Substitutions in a minibinder against molybdopterin converting factor

The target was molybdopterin converting factor from Ignicoccus.

Target sequence: MKVKVRFYAYLREKIKEKDEFECDCKTAKELFEELLRRYPELQREREEYKDSGLELGVLINGRDWRHLGEIEGDEVKVSVFPPAAGG

Starting minibinder sequence: GVEVELSKEGGEPVLKLTDDEGREVEVFISEYPLFRTIIVVFGNNVWRITYKKKDRKSASVQRRKSRVTRKVAKISPALGKALKKFIAQQ

Structure prediction before any mutation:
């Protein structure tokens, strides 16, 4: 599976704006864990905000990863957002 | 003015607004069977508004939208105004 990822807000400077990689991931959870492995800055953000209840935003083809099971297709677009409170 | 770009492609912002100084607001909408999440990105800021679809027009949801648009307007009145028009309909 080919993954095209974009990072938003301050993550663009901490990591990069865009990246691409190949992954044998079959589920949204596997892809999320692969993102944490490839981009250690994401785990540091999770640790920094763990007591606040704020979580990373991760959309897979425009849908929140937490509500997805298996990923279909040979290519997937991922959007990554830093931990944020609601408005 | 404000430049407006719309997209229906998954993985892209549904709306991108750019003011005369090059500042950008990007909006993402993630839909599920019973609820909806609006994500607003402006510079280093991100705001998320998640609500049940049946509550879309409620005072509570509209107040959360207004809070975000006011925060944007404090930095760019033009972007805040344009965002308000779009997000109120979501």
């Amino acid at each position: 599976m080919k993954v095209k990822v974009r990072f938003y807000a301050y993550l663009r400077e901490k990591i990069k704006e865009k990246d691409e990689f190949e992954c044998d991931c079959k589920t949204a959870k596997e892809l999320f864990e692969e993102l944490l492995r490839r981009y250690p800055e994401l785990q540091r953000e999770r640790e920094e905000y763990k007591d606040s209840g704020l979580e990373l935003g991760v959309l897979i083809n425009g849908r929140d990863w937490r509500h997805l099971g298996e990923i279909e297709g040979d290519e997937v677009k991922v959007s990554v957002f830093p931990p944020a409170a609601g408005g | 003015g404000v430049e407006v770009e719309l997209s229906k492609e998954g993985g892209e912002p549904v709306l991108k607004l750019t003011d005369d100084e090059g500042r950008e607001v990007e909006v993402f909408i993630s839909e599920y069977p019973l609820f909806r999440t609006i994500i607003v990105v402006f510079g280093n800021n991100v705001w998320r508004i998640t609500y049940k679809k049946k509550d879309r027009k409620s005072a509570s949801v509209q107040r959360r939208k207004s809070r975000v648009t006011r925060k944007v307007a404090k930095i760019s009145p033009a972007l805040g105004k344009a965002l308000k028009k779009f997000i109120a309909q979501q």

All structures and binding changes described here were predicted by computation rather than measured.

The first trial, I39S in the binder's fourth strand, was predicted to weaken binding greatly. Isoleucine had rested against target L59 and F81, whereas serine held no stable contact, and binder S30 and R48 lost hydrogen bonds to the target backbone. A small polar side chain probably left this hydrophobic patch poorly covered.

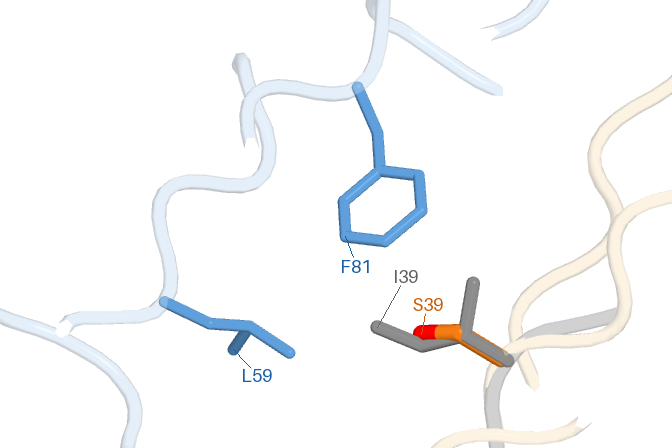
I39S with target L59 and F81, showing the old side chain in gray, the new one in orange and target residues in blue. Here and below, any dashes link polar atoms that lie close in one sampled model; some don't hold up in repeat predictions, and the text doesn't count them.

R64H, in the binder's first helix, was predicted to be neutral. Arginine had only grazed target G87, while histidine hydrogen-bonded to its backbone and lay against target G86. Binder R67 stopped packing against G87, perhaps offsetting the gain.

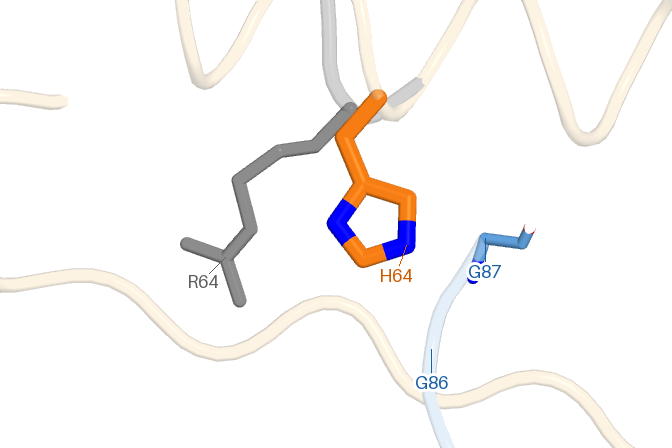
R64H beside target G86 and G87.

In the fifth strand, V46F was expected to reduce affinity. Phenylalanine met target F81, P82 and A84 just as valine had, but hydrogen bonds from binder S30 and R48 to the backbone of target D64, P82 and A84 disappeared. The larger ring may have pushed the surfaces out of alignment.

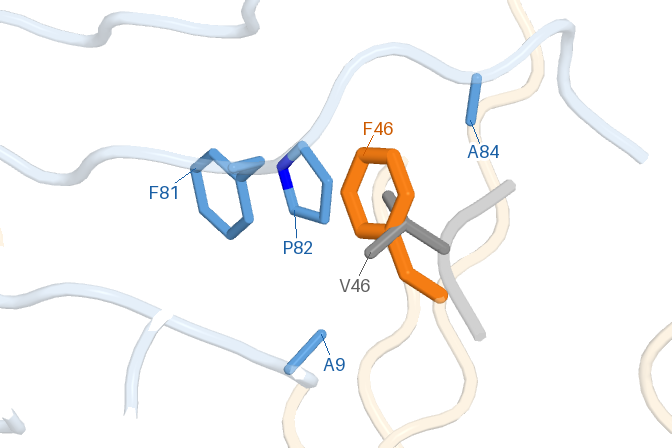
V46F among target A9, F81, P82 and A84.

The helix substitution R67L left predicted binding about the same. Leucine gave up the arginine's packing and backbone hydrogen bond at target G87. Binder R64 settled against that glycine instead and may have compensated.

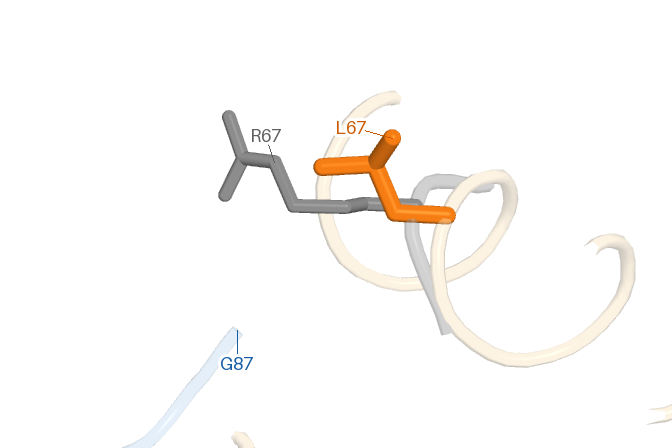
R67L with target G87.

Together, E12F in a loop and W47Y in the fifth strand were predicted to be deleterious. Binder position 12 traded a salt bridge with target K77 for glancing contact with target Y8 and S79, while position 47 lost its faint contact with target A85 and G87. The missing charge pair was a plausible cause, although neither substitution was tested alone.

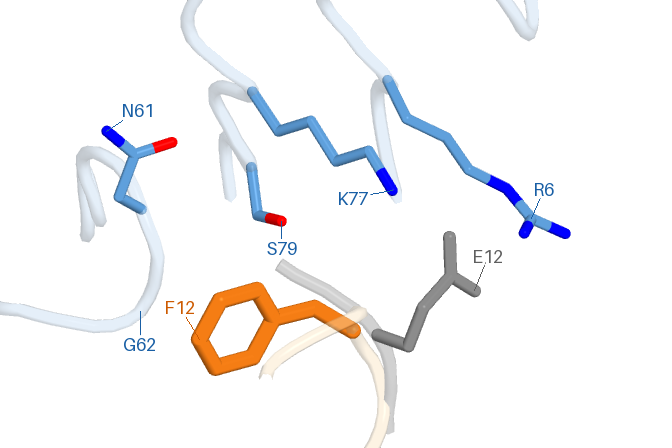
E12F with target R6, N61, G62, K77 and S79.

R64K was expected to have little effect on affinity. Lysine kept the positive charge at this helix position and, like arginine, merely brushed target G87.

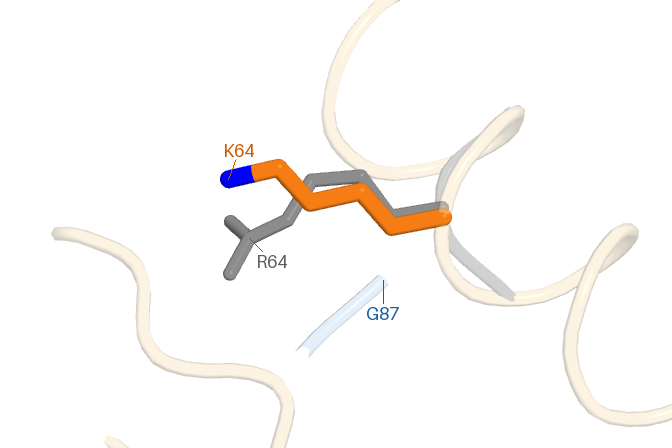
R64K near target G87.

Pairing L17D in the second strand with Y32F in a loop was predicted to weaken binding. Phenylalanine preserved the tyrosine's packing against target D64 and H67, and neither residue at binder position 17 engaged the target consistently. Binder R48 lost its hydrogen bond to the backbone of target A84. A charge in place of leucine might have disturbed the binder's fold, but the missing tyrosine hydroxyl could also have mattered.

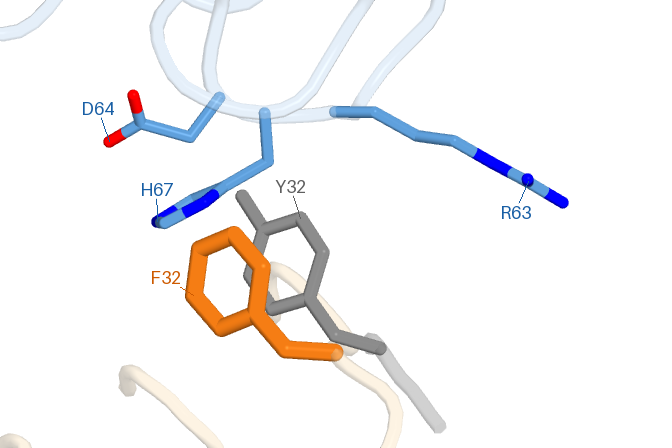
Y32F with target R63, D64 and H67.

S30H in the third strand, combined with V41T in the fourth, was expected to reduce affinity sharply. Serine had hydrogen-bonded to the backbone of target D64, and valine had sat against target Y8 and F81. The variant could not be placed reliably on the target, so its contacts were unknown. Either added bulk at position 30 or a hydroxyl beside the aromatic rings could have been responsible.

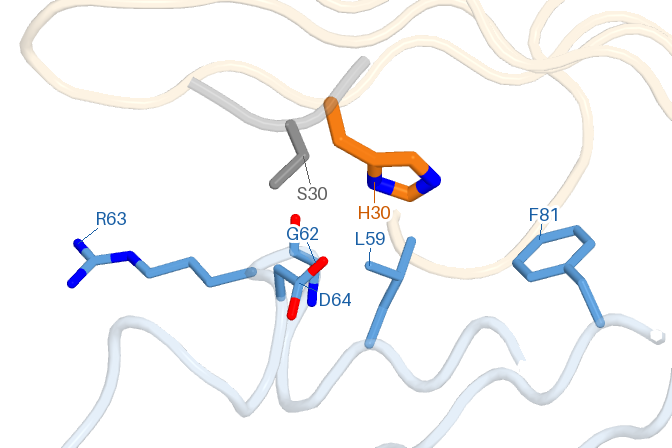
S30H with target L59, G62, R63, D64 and F81.

The combination of E31S in the third strand and neighboring Y32H was predicted to be neutral. Position 31 stayed at the fringe of the interface, and histidine kept the tyrosine's contact with target H67 but not D64. Binder T37 replaced S30 as a hydrogen-bond partner of D64, while S30 gained packing and binder E26 lost its salt bridge with target R6. Gains and losses apparently balanced.

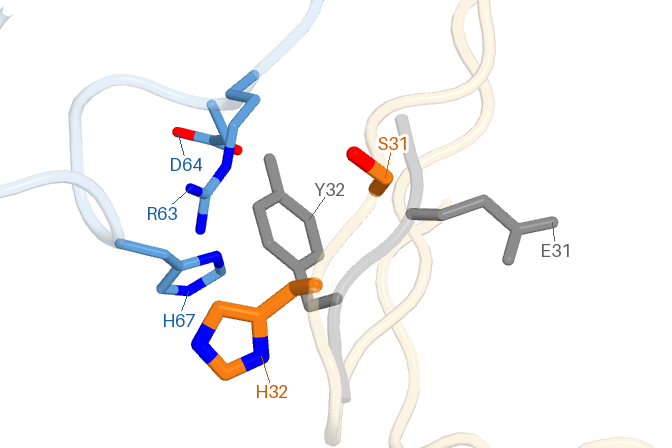
Y32H and E31S with target R63, D64 and H67.

E31S alone was predicted to strengthen binding greatly, and this variant replaced the start as the best design so far. Serine, like glutamate, scarcely reached target R63, so its own contacts did not explain the gain. Elsewhere, binder Y32 shifted its packing from target D64 to R63, and binder R48 formed a backbone-to-backbone hydrogen bond with target A85, although bonds to the backbone of target D64 and P82 were lost. The binder may have seated itself more favorably. Comparison with the preceding trial suggested that Y32H had cancelled this benefit.

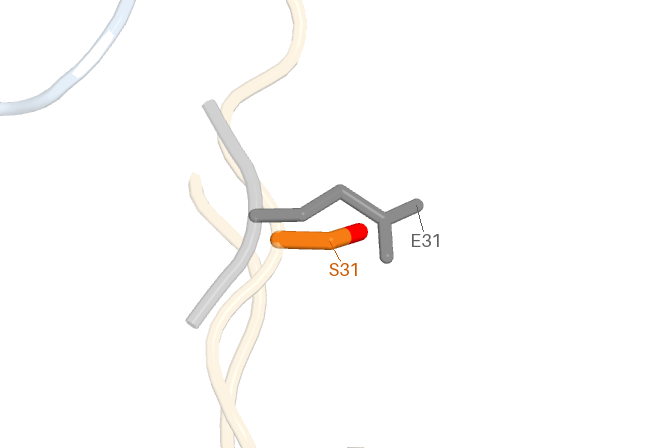
E31S, with no target residue close enough to be drawn.

Added to the E31S design, the strand substitutions F28M and V46L were predicted to be strongly deleterious. Binder F28 had covered target Y8, L59 and F81, and binder V46 had met target F81, P82 and A84. No dependable binding arrangement emerged for the variant. Both replacements were hydrophobic, suggesting that shape also mattered at one or both positions.

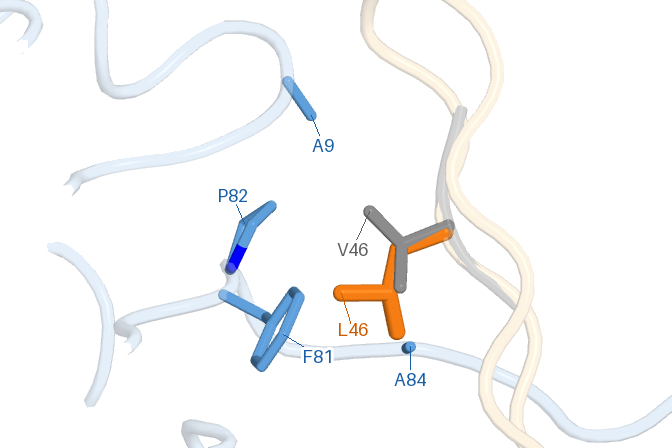
V46L, laid onto the earlier design's pose, with target A9, F81, P82 and A84.

G10P in a loop and E26L in the third strand were jointly expected to enhance affinity, and both joined E31S in the best design so far. Leucine packed against target Y8, which glutamate had only skimmed in the E31S design, and binder N44 gained a hydrogen bond to target R12. Proline, like glycine, lightly touched target N61 and K77. Better coverage of the aromatic ring or a stiffer loop could have helped, but the trial did not separate them.

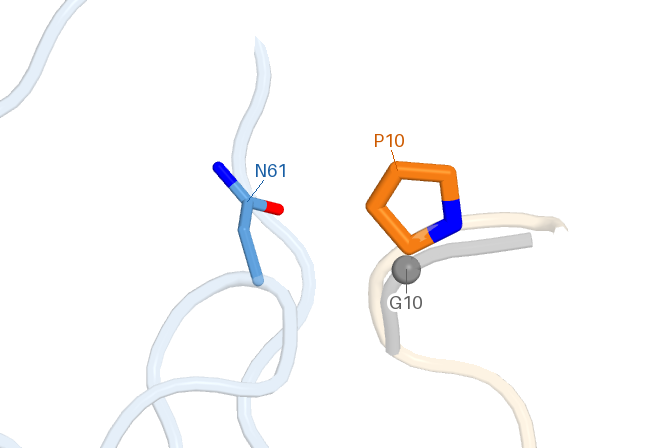
G10P near target N61.

A large predicted loss of affinity followed S30R in the third strand with N44D in a loop. Arginine kept the serine's hydrogen bond, by then to the backbone of target G62, and pressed against target G62 and R63, but binder Y32 and F35 lost contacts nearby. Aspartate stayed against target Y10 and formed a salt bridge with target R12, yet lay close to the target's negatively charged E13. Crowding, repulsion or both may have outweighed the new interactions.

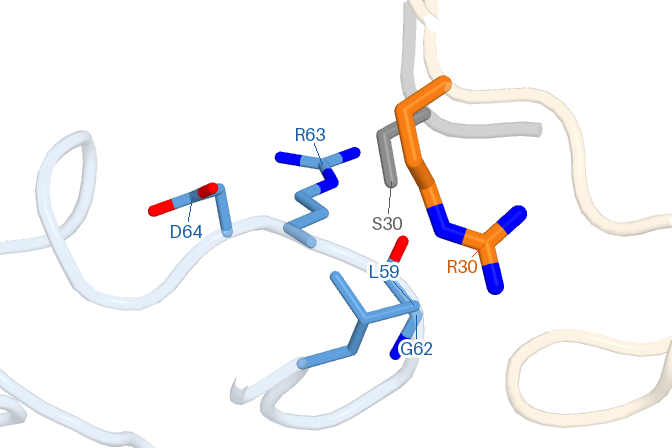
S30R with target L59, G62, R63 and D64.

F35S, in the fourth strand, was predicted to be neutral. Serine lost the ring's contact with target H67, suggesting that this packing contributed little, perhaps because binder Y32 also covered that histidine.

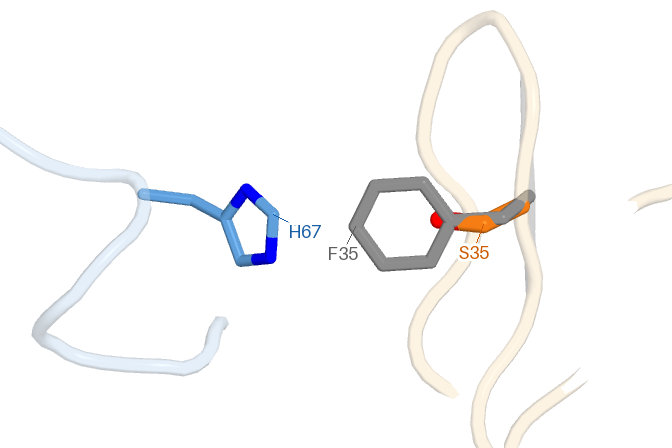
F35S beside target H67.

Reversing a loop charge with E9R left expected affinity essentially unchanged. Binder E9 had formed a salt bridge with target K77 at the start but hardly reached it in the best design so far. Arginine found no lasting partner, and there was probably little to lose.

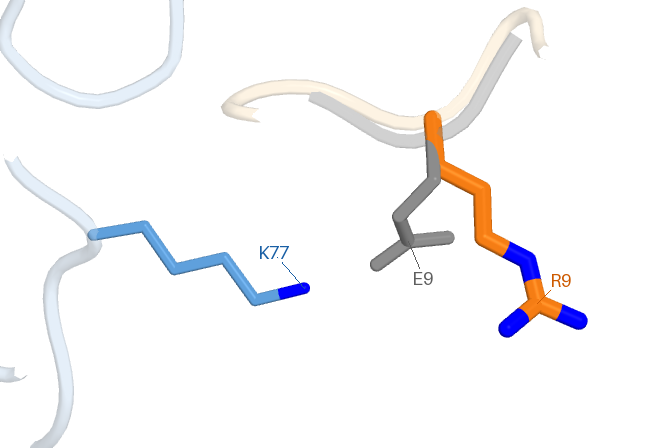
E9R near target K77.

V41I in the fourth strand plus V68Y in the first helix was predicted to weaken binding. Isoleucine retained target Y8 and F81 and also reached A9, while tyrosine turned a marginal contact with target G87 into packing and a backbone hydrogen bond. These added contacts did not explain the decline, and neither substitution could be singled out.

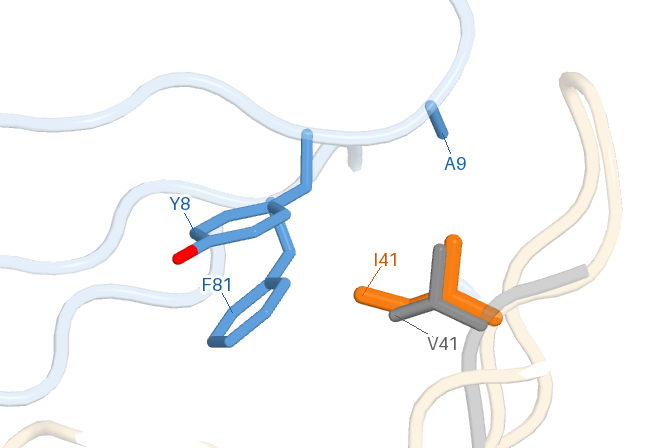
V41I with target Y8, A9 and F81.

In the fifth strand, R48V was predicted to be neutral. Valine lost the arginine's hydrogen bond to the backbone of target E55 but also removed a positive charge near target R66. The main-chain bond to target A85 survived, joined by one to target G86, as such bonds need no particular side chain.

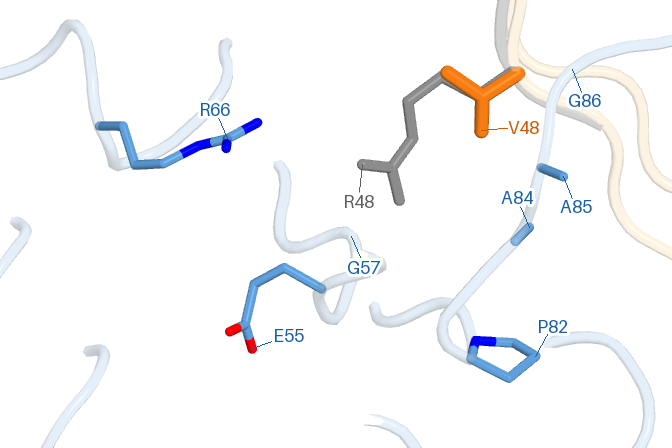
R48V with target E55, G57, R66, P82, A84, A85 and G86.

R48K was likewise expected to leave affinity about the same. Lysine lost the bond to target E55, remained near target R66 and kept the main-chain bond to target A85, suggesting that the E55 interaction was dispensable.

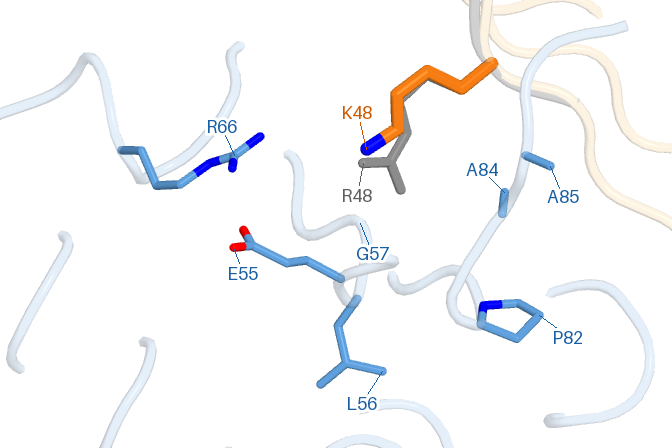
R48K with target E55, L56, G57, R66, P82, A84 and A85.

The best design overall carried G10P, E26L and E31S. It had a confidently modelled interface and was predicted to bind much more strongly than the start.

Final sequence: GVEVELSKEPGEPVLKLTDDEGREVLVFISSYPLFRTIIVVFGNNVWRITYKKKDRKSASVQRRKSRVTRKVAKISPALGKALKKFIAQQ

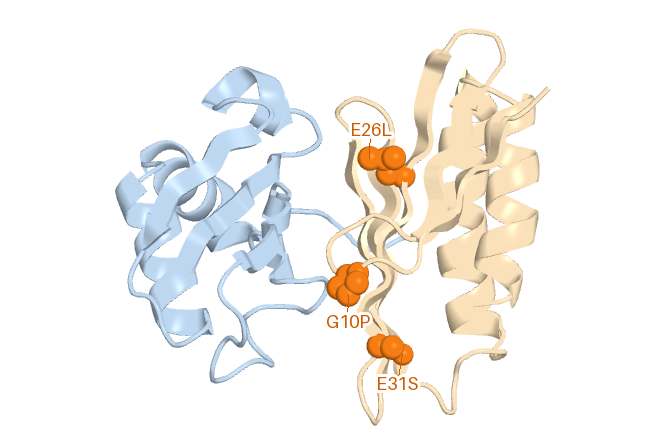
The final complex, with the target in pale blue, the binder in pale orange and the side chains that differ from the start as orange spheres.

Against this target, the predictions favored a closely fitted hydrophobic strand surface. Binder F28, I39, V41 and V46 surrounded target F81 and extended to target Y8, L59, P82 and A84. Serine at 39 and phenylalanine at 46 were each unfavorable alone, while support for keeping F28 and V41 came from paired substitutions. Leucine at 26 extended this surface and was favored together with proline at 10.

Around that core, the predictions favored serine at binder position 31 and, less directly, tyrosine at 32, a small hydrogen-bonding serine at 30, neutral asparagine at 44 near target R12 and E13, and glutamate at 12 facing target K77. Binder position 48 tolerated different side chains while keeping its backbone bond to target A85, and positions 9, 35, 64 and 67 accepted the replacements tried. The predictions argued against making the core polar or overfilling it, and more tentatively against bulk at position 30, even where a larger side chain added contacts.